Minibinder variants against a PemK-like toxin

A leucine on one strand of the target sat in the middle of the binding site, touched by the starting binder's first helix, its second helix and the loop between them. The target was a PemK-like, MazF-like toxin of a type II toxin-antitoxin system from Alphaproteobacteria, and the binder was a 90-residue minibinder.

Target sequence: MAADVWRYPYLWHCQHGDGDTEGRKARPVAFVAVLPGKAEGTNLFILAITSPQPGRDRVAVGVPEIERRGAGLDAIPLWIIVDEYNHDILESSAYFEPGARIGAFSPSFHKKVMSAFMATVRAGQSKAIPRAD

Starting binder: SVLEEVQLLEMKVQAAELIFPGESDEELGNTMMKLIEEAIKAVKDDKDTVKELKKIKKMAGKDLKKAVKMLDKLVKKVEKEDAERQAANQ

Structure prediction before any mutation:
Amino acid sequence: MAADVWRYPYLWHCQHGDGDTEGRKARPVAFVAVLPGKAEGTNLFILAITSPQPGRDRVAVGVPEIERRGAGLDAIPLWIIVDEYNHDILESSAYFEPGARIGAFSPSFHKKVMSAFMATVRAGQSKAIPRAD
Amino acid sequence: SVLEEVQLLEMKVQAAELIFPGESDEELGNTMMKLIEEAIKAVKDDKDTVKELKKIKKMAGKDLKKAVKMLDKLVKKVEKEDAERQAANQ
Repeated sequence: MAADVWRYPYLWHCQHGDGDTEGRKARPVAFVAVLPGKAEGTNLFILAITSPQPGRDRVAVGVPEIERRGAGLDAIPLWIIVDEYNHDILESSAYFEPGARIGAFSPSFHKKVMSAFMATVRAGQSKAIPRAD
Repeated sequence: SVLEEVQLLEMKVQAAELIFPGESDEELGNTMMKLIEEAIKAVKDDKDTVKELKKIKKMAGKDLKKAVKMLDKLVKKVEKEDAERQAANQ
């Protein structure tokens, strides 16, 4: 489901620019979009969830308490970073393990996150990080 | 709900247009057809919505811009019907 929350070894744009290909550690992430590809299977567009409040130079959506609790996330303030994403293919990914799913956000909150994400893409402010094996 | 599913479908189509900017109308039309197939499975109990989605799917293979406009109209129709149902229940 496109509102899923997983533990995933997210790779930050700055790490990718340094040549890192595997990410540093598994962290909570949200699937902002799940789109079919031609022959490539299931395209996942993955946003980082972080506990430190992001700096003013980042675009982020705060996770309301009811959504944090409903998705099974920790009882601390959380933010979804929407100005960068990892792009992965579910069927060929080395990064998804059974049991890594944490939960899901409500459809209404997912819609809010997706809208904010698409706004960053329209503004040219979204950075894609491909997760080729 | 049917409303949630058609809204999600429209958002996915909009996202595909934004994220896959180098794709032709034919390629995006094929993506839209696949997304509509998923939506049809999700709303299979609503015969009227399935019928409209099938029309939109056929159009996506022929004229992407028209298919997108038809999807917007379907979403607005379902939104209106949902609002009327909620008003009747209050």

All structures and effects described here were predicted by computation, and none was verified by measurement. Each candidate was made from the baseline, the best design up to that point, and compared with it. Mutations always refer to the binder.

Introducing M11→H/A16→T decreased the binder's predicted affinity. H11 kept the methionine's contacts with target K111 and M114 and added M118, while residue 16 only grazed target L35 in either form. A polar ring may have suited this methionine-rich patch less well than a flexible nonpolar chain, but the two mutations were not separated. The starting design remained the baseline.

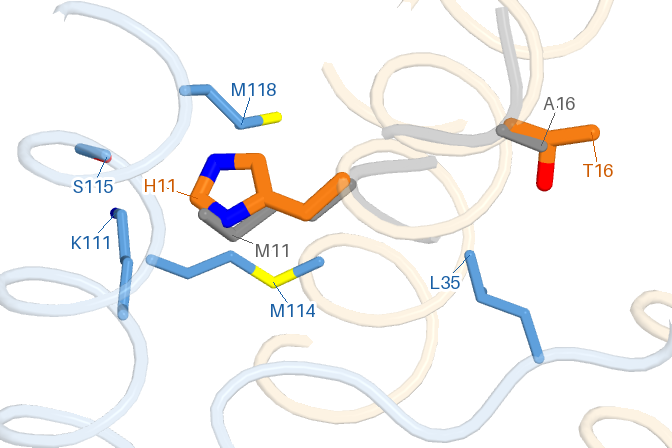
M11→H/A16→T near target L35, K111, M114 and M118, with old side chains in gray, new ones in orange and target residues in blue. These views use one predicted model apiece and draw its polar contacts as dashes; the discussion ignores those that don't recur across predictions.

Were the binder to take on E23→Y, the model indicated, binding would improve. The glutamate, in the loop after the first helix, had no lasting contact with the target. The tyrosine lay against target G37 and K38 and hydrogen-bonded to the backbone of that lysine, and binder F20 also reached target G37. Glycine leaves the backbone exposed, which probably offered the ring a flat resting place. This candidate became the baseline.

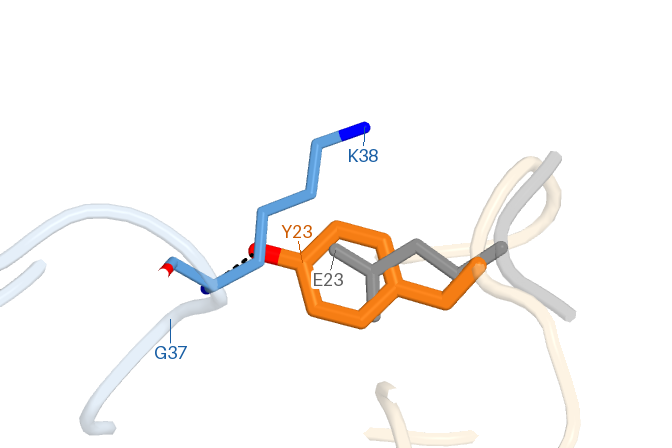
E23→Y beside target G37 and K38.

Following L18→Q, the modelled complex was less stable. Glutamine still met target M118 and R122, although elsewhere binder L35 lost touch with target L35. An amide was plausibly a poorer partner than leucine for a methionine and the aliphatic stem of an arginine. The leucine stayed.

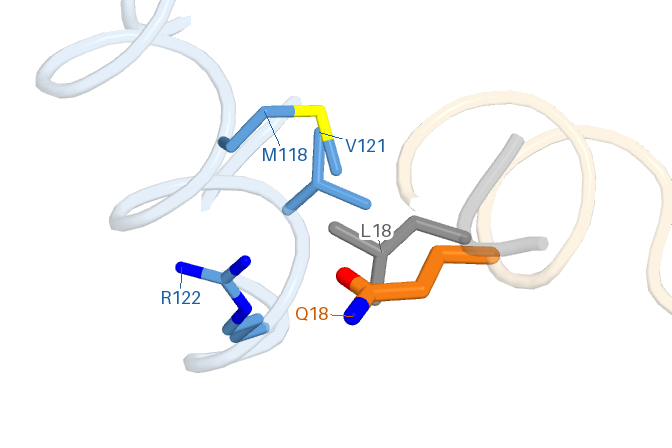
L18→Q with target M118, V121 and R122.

Should Q7→D be adopted, the target was expected to be held about as tightly. A hydrogen bond to target K111 became a salt bridge with the same lysine. The added attraction may have been offset by the cost of desolvating a charge, or by aspartate's low helix propensity. Q7 was retained.

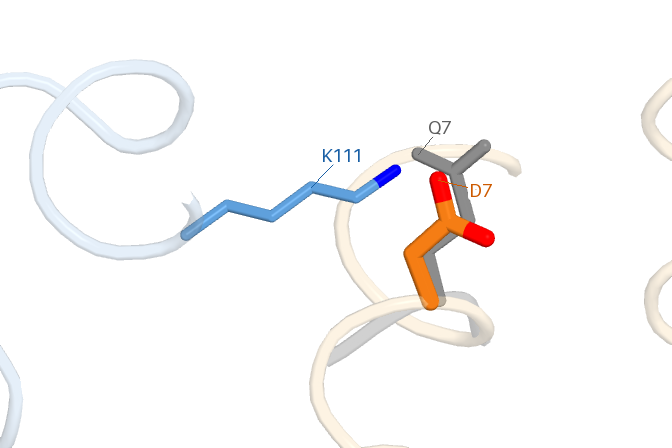
Q7→D next to target K111.

Introducing L35→V into the binder's second helix left its computed affinity essentially unchanged. The shorter valine kept target P36 but no longer reached target L35, while binder I19 picked up target L35 and V121. That shift may have made up for the loss. The baseline stood.

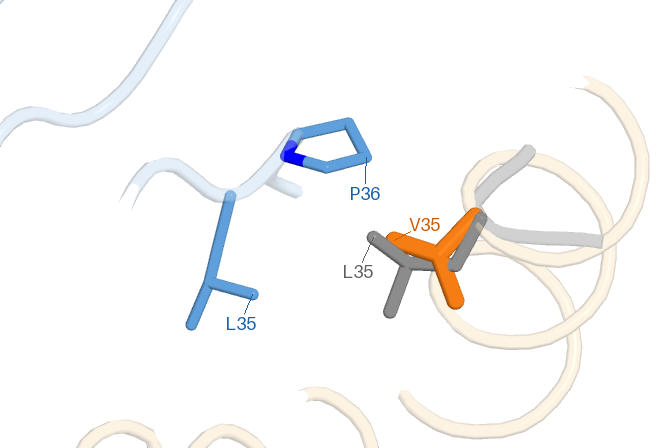
Binder L35→V opposite target L35 and P36.

Were the binder to take on E4→K/L18→F, the predicted result would be a large loss of binding. E4 had rested on target P107, whereas K4 found no steady partner. F18 touched target V121 and R122 but gave up M118, and binder M11 lost target K111. Repulsion between the new lysine and target K111 could have contributed, as could a poor fit of the ring, and neither mutation could be blamed alone. Both were dropped.

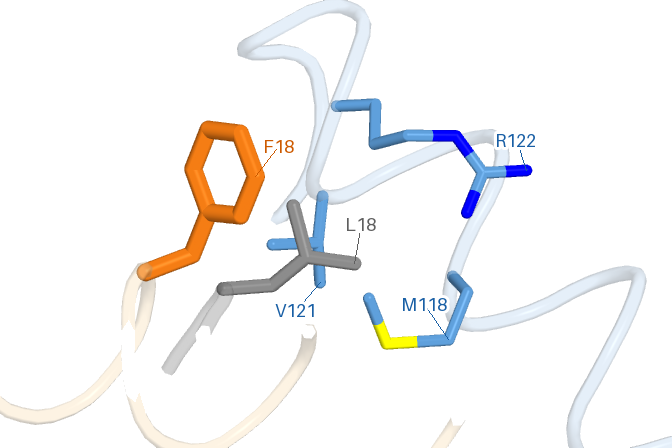
L18→F with target M118, V121 and R122.

Following E4→D/K12→D, the complex was predicted to be more stable. D4 stayed against target P107 and added a salt bridge to target K111, while D12 touched target L35 as the lysine had. Binder L8 also settled against target H110 and K111. The salt bridge and the extra packing offered a likely explanation, though each mutation's share was unknown. Both entered the baseline.

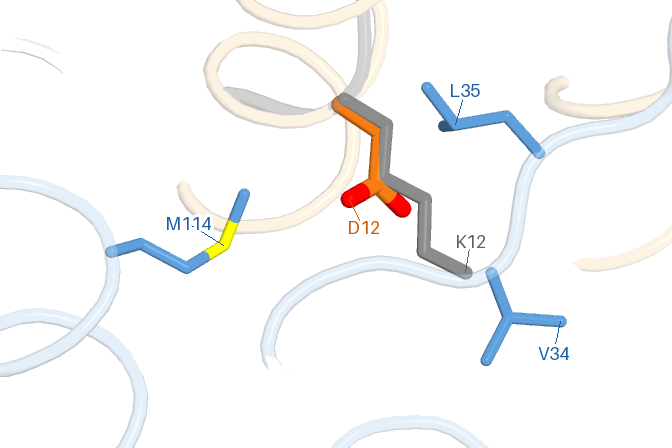
K12→D near target V34, L35 and M114.

Should D12→V be adopted, the target was expected to be held far more weakly. Valine kept target L35 and added M114. Binder Q14 gained a hydrogen bond to target R122 and binder A16 met target L35, while binder M11 lost target M118. These contacts did not explain so large a drop. D12 was kept.

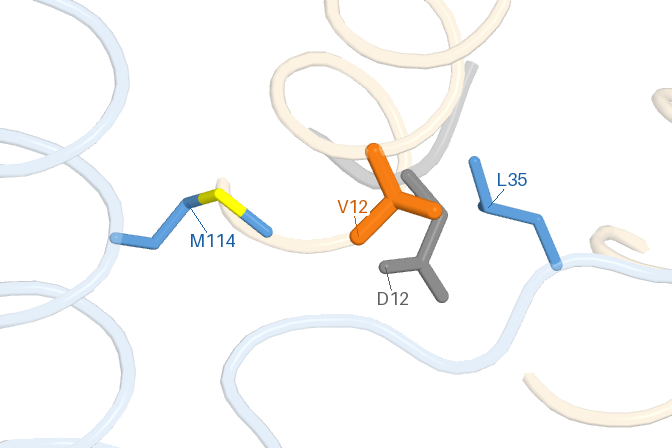
D12→V beside target L35 and M114.

Introducing L18→Q into the newer baseline decreased predicted affinity again. Here leucine touched target M118, V121 and R122, but glutamine held only M118, and binder M11 slipped off that same methionine. The repeat supported the idea that a modest-sized polar side chain covered this patch poorly. The mutation was set aside.

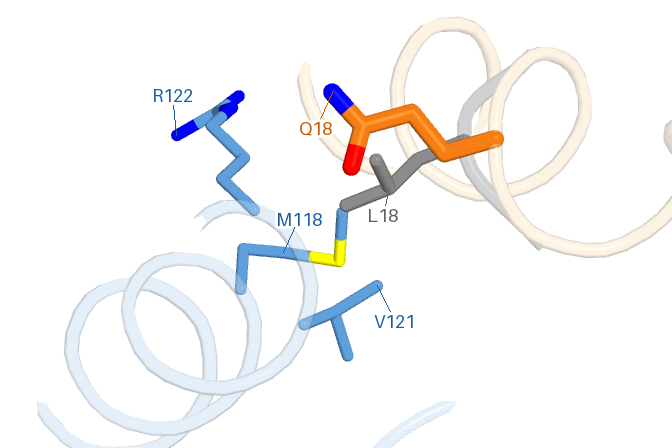
L18→Q alongside target M118, V121 and R122.

Were the binder to take on I19→L, the computed result would be an improvement in binding. Both isomers nestled against target F45 and F117, so the contacts alone gave no reason for the gain. Leucine branches farther from the backbone and favors helices more, and it may have fitted the aromatic pair with less strain. L19 joined the baseline.

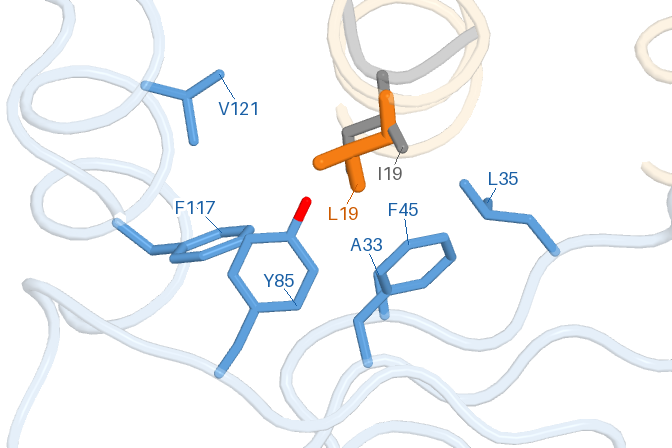
I19→L among target A33, L35, F45, Y85, F117 and V121.

Following L8→I/A16→M, the modelled complex was about equally stable. I8 kept target H110 and K111 and added P107. M16, despite its length, merely brushed target L35 as alanine had, so it apparently buried little new surface. Neither mutation was carried forward.

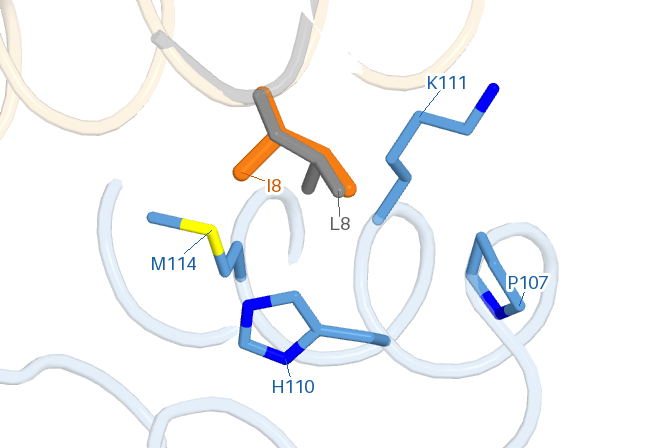
L8→I near target P107, H110, K111 and M114.

Should K44→P be adopted, the target was predicted to be held about as tightly as before. Neither residue made lasting contact with the target. Proline restricts the backbone, but this binder loop seemed to accommodate it. The baseline was unchanged.

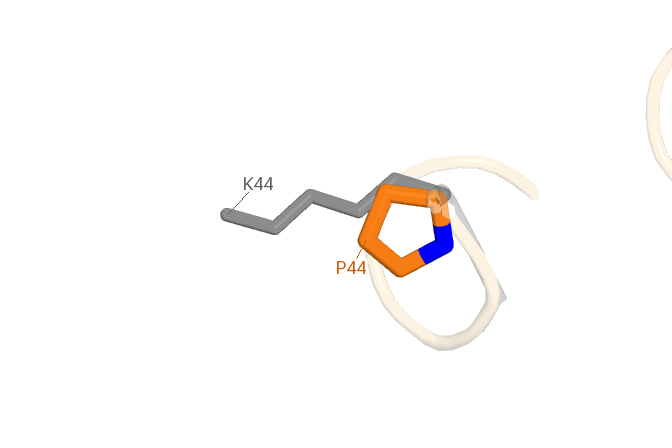
K44→P, with no target residue near enough to be drawn.

Introducing E38→K/L64→Y left the binder's predicted affinity about where it was. These positions, on its second and fourth helices, did not engage the target before or after, which probably explained why a charge reversal and a larger ring together mattered so little. Neither was kept.

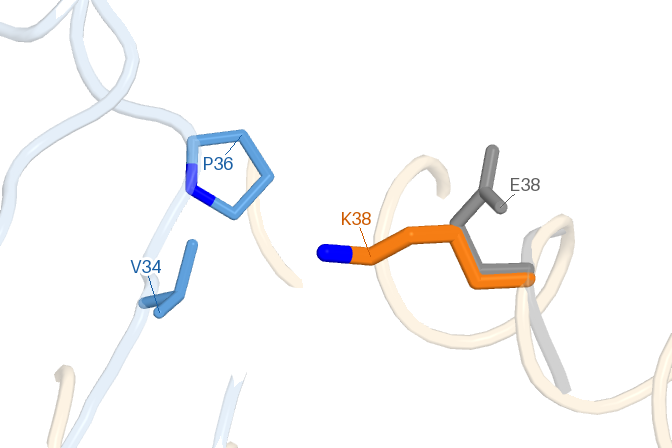
Binder E38→K with target V34 and P36.

Were the binder to take on F20→W/L35→F, the expected result would be a large loss of binding. F20 had fitted among target L35, G37, N43 and F45, and of these tryptophan retained only L35. Binder F35 kept target P36 but lost target L35. Binder D12 also lost target L35, and binder Y23 lost target G37. New contacts from binder L8, A16 and L19 did not compensate. The added bulk probably disturbed the fit around the target's strand, though either mutation could have been responsible. Both were discarded.

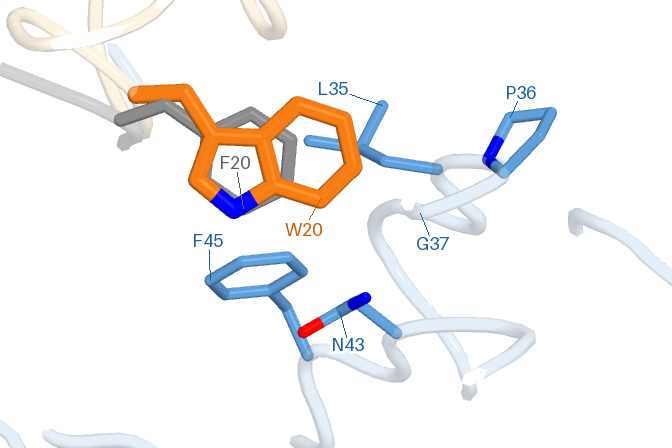
F20→W among target L35, P36, G37, N43 and F45.

Following E27→W/K34→M, the computed stability of the complex was about the same. W27 gave up the salt bridge to target K38, instead touching target G37 and E40 and hydrogen-bonding to the latter. M34 kept target P36 and extended to G37 and K38. Meanwhile binder F20 and Y23 lost target G37, and Y23 lost its backbone hydrogen bond. Gains and losses along this target loop appeared to cancel, and the baseline stood.

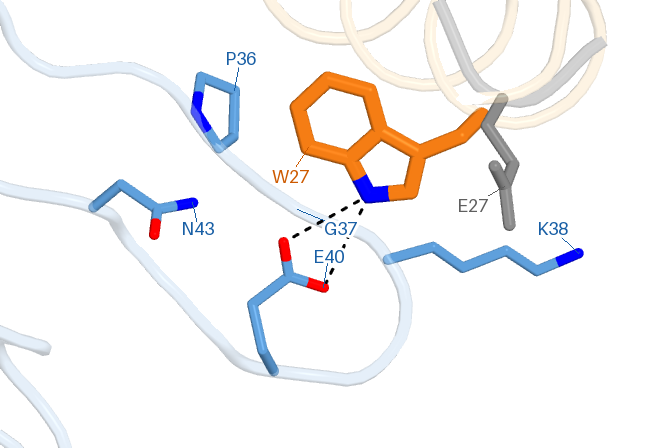
E27→W near target G37, K38 and E40.

Should L18→W be adopted, the predicted hold on the target would be about equally tight. Tryptophan kept target M118 and R122 and added V121, which binder L19 also reached. Binder A15 replaced binder M11 against target M118. The site evidently had room for a large ring, so size alone was unlikely to explain the earlier result with F18. L18 remained.

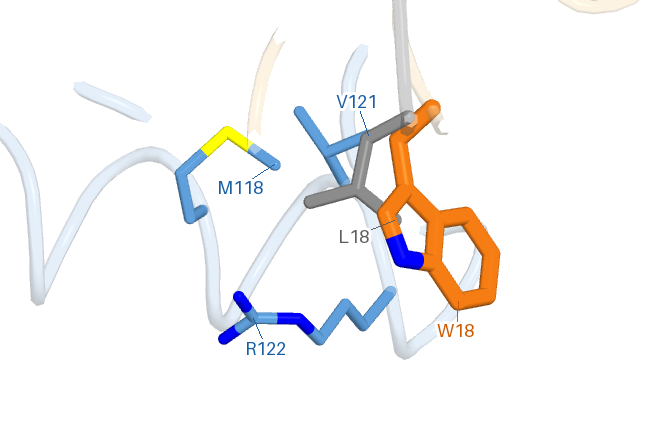
L18→W with target M118, V121 and R122.

Introducing T31→I left modelled affinity roughly unchanged. Threonine had touched target P36 and hydrogen-bonded to its backbone. Isoleucine could not make that bond but covered both target P36 and G37, apparently an even trade. T31 was retained.

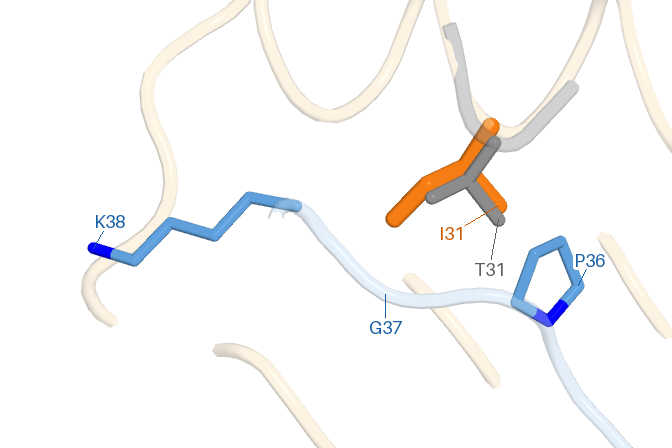
T31→I beside target P36, G37 and K38.

Were the binder to take on A15→V, no clear change in binding was predicted. Alanine had only skimmed target L35, M114 and M118. Valine made firmer contact with M118, and binder L19 reached target V121. Valine's weaker helix preference may have offset the extra packing, and the alanine stayed.

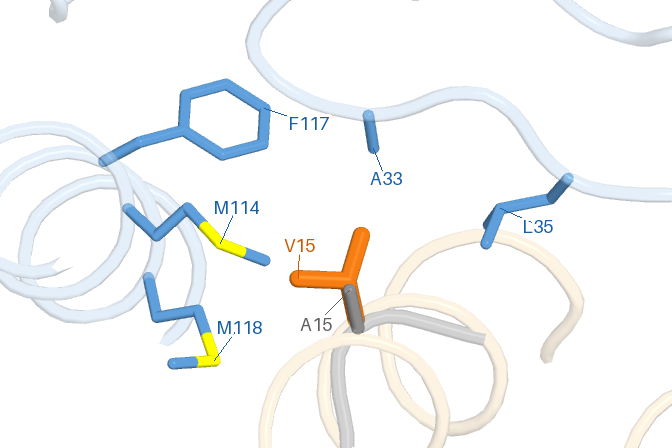
A15→V among target A33, L35, M114, F117 and M118.

Following L18→R, the complex was predicted to be about equally stable. Arginine still lay against target M118 and R122, despite bringing its positive charge close to the latter. Binder A15 again replaced binder M11 on target M118, and binder L19 reached target V121. Arginine's longer aliphatic stem may have supplied packing that glutamine could not. The baseline was kept.

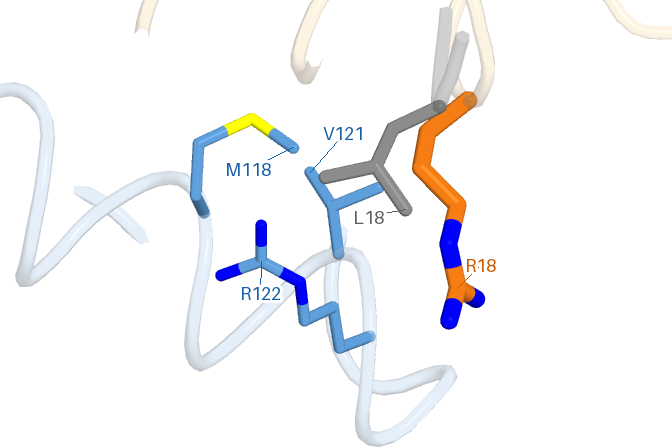
L18→R with target M118, V121 and R122.

The best design overall carried E4→D/K12→D/I19→L/E23→Y. It was predicted to bind far better than the starting binder, and its interface was modelled with confidence.

Final binder: SVLDEVQLLEMDVQAAELLFPGYSDEELGNTMMKLIEEAIKAVKDDKDTVKELKKIKKMAGKDLKKAVKMLDKLVKKVEKEDAERQAANQ

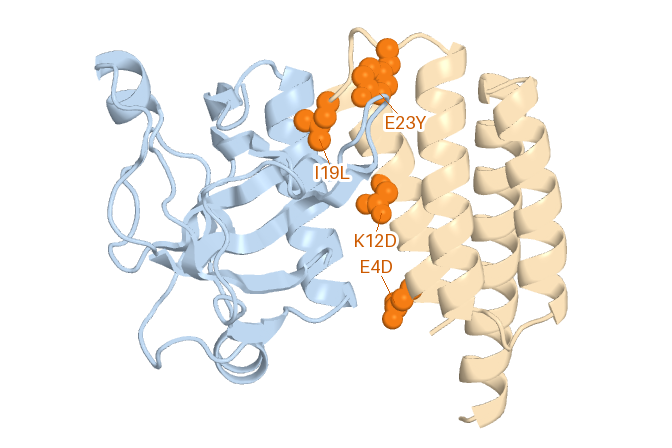
The whole final complex, with the target in pale blue, the binder in pale orange and the side chains that differ from the start as orange spheres.

For this target, the predictions favored a closely fitted nonpolar center. Binder position 19 did better with leucine than isoleucine against target F45 and F117, while binder F20 sat among target L35, G37, N43 and F45. Position 18 appeared to need enough hydrocarbon to cover target M118 and the stem of R122, which leucine, tryptophan and arginine each supplied. Along the target's loop, tyrosine was favored over glutamate at position 23, where it combined packing with a backbone hydrogen bond. The supporting positions 27, 31, 34 and 35 on the binder's second helix tolerated some substitution without gain. Toward the start of the first helix, the favored arrangement paired aspartates at 4 and 12, with a polar partner for target K111 at 7 and nonpolar side chains at 8 and 11.

The predictions argued against valine at 12 and glutamine at 18, and against M11→H/A16→T, E4→K/L18→F and F20→W/L35→F as pairs. Larger side chains and additional contacts did not by themselves improve predicted binding, and the mutations made away from the interface had little effect.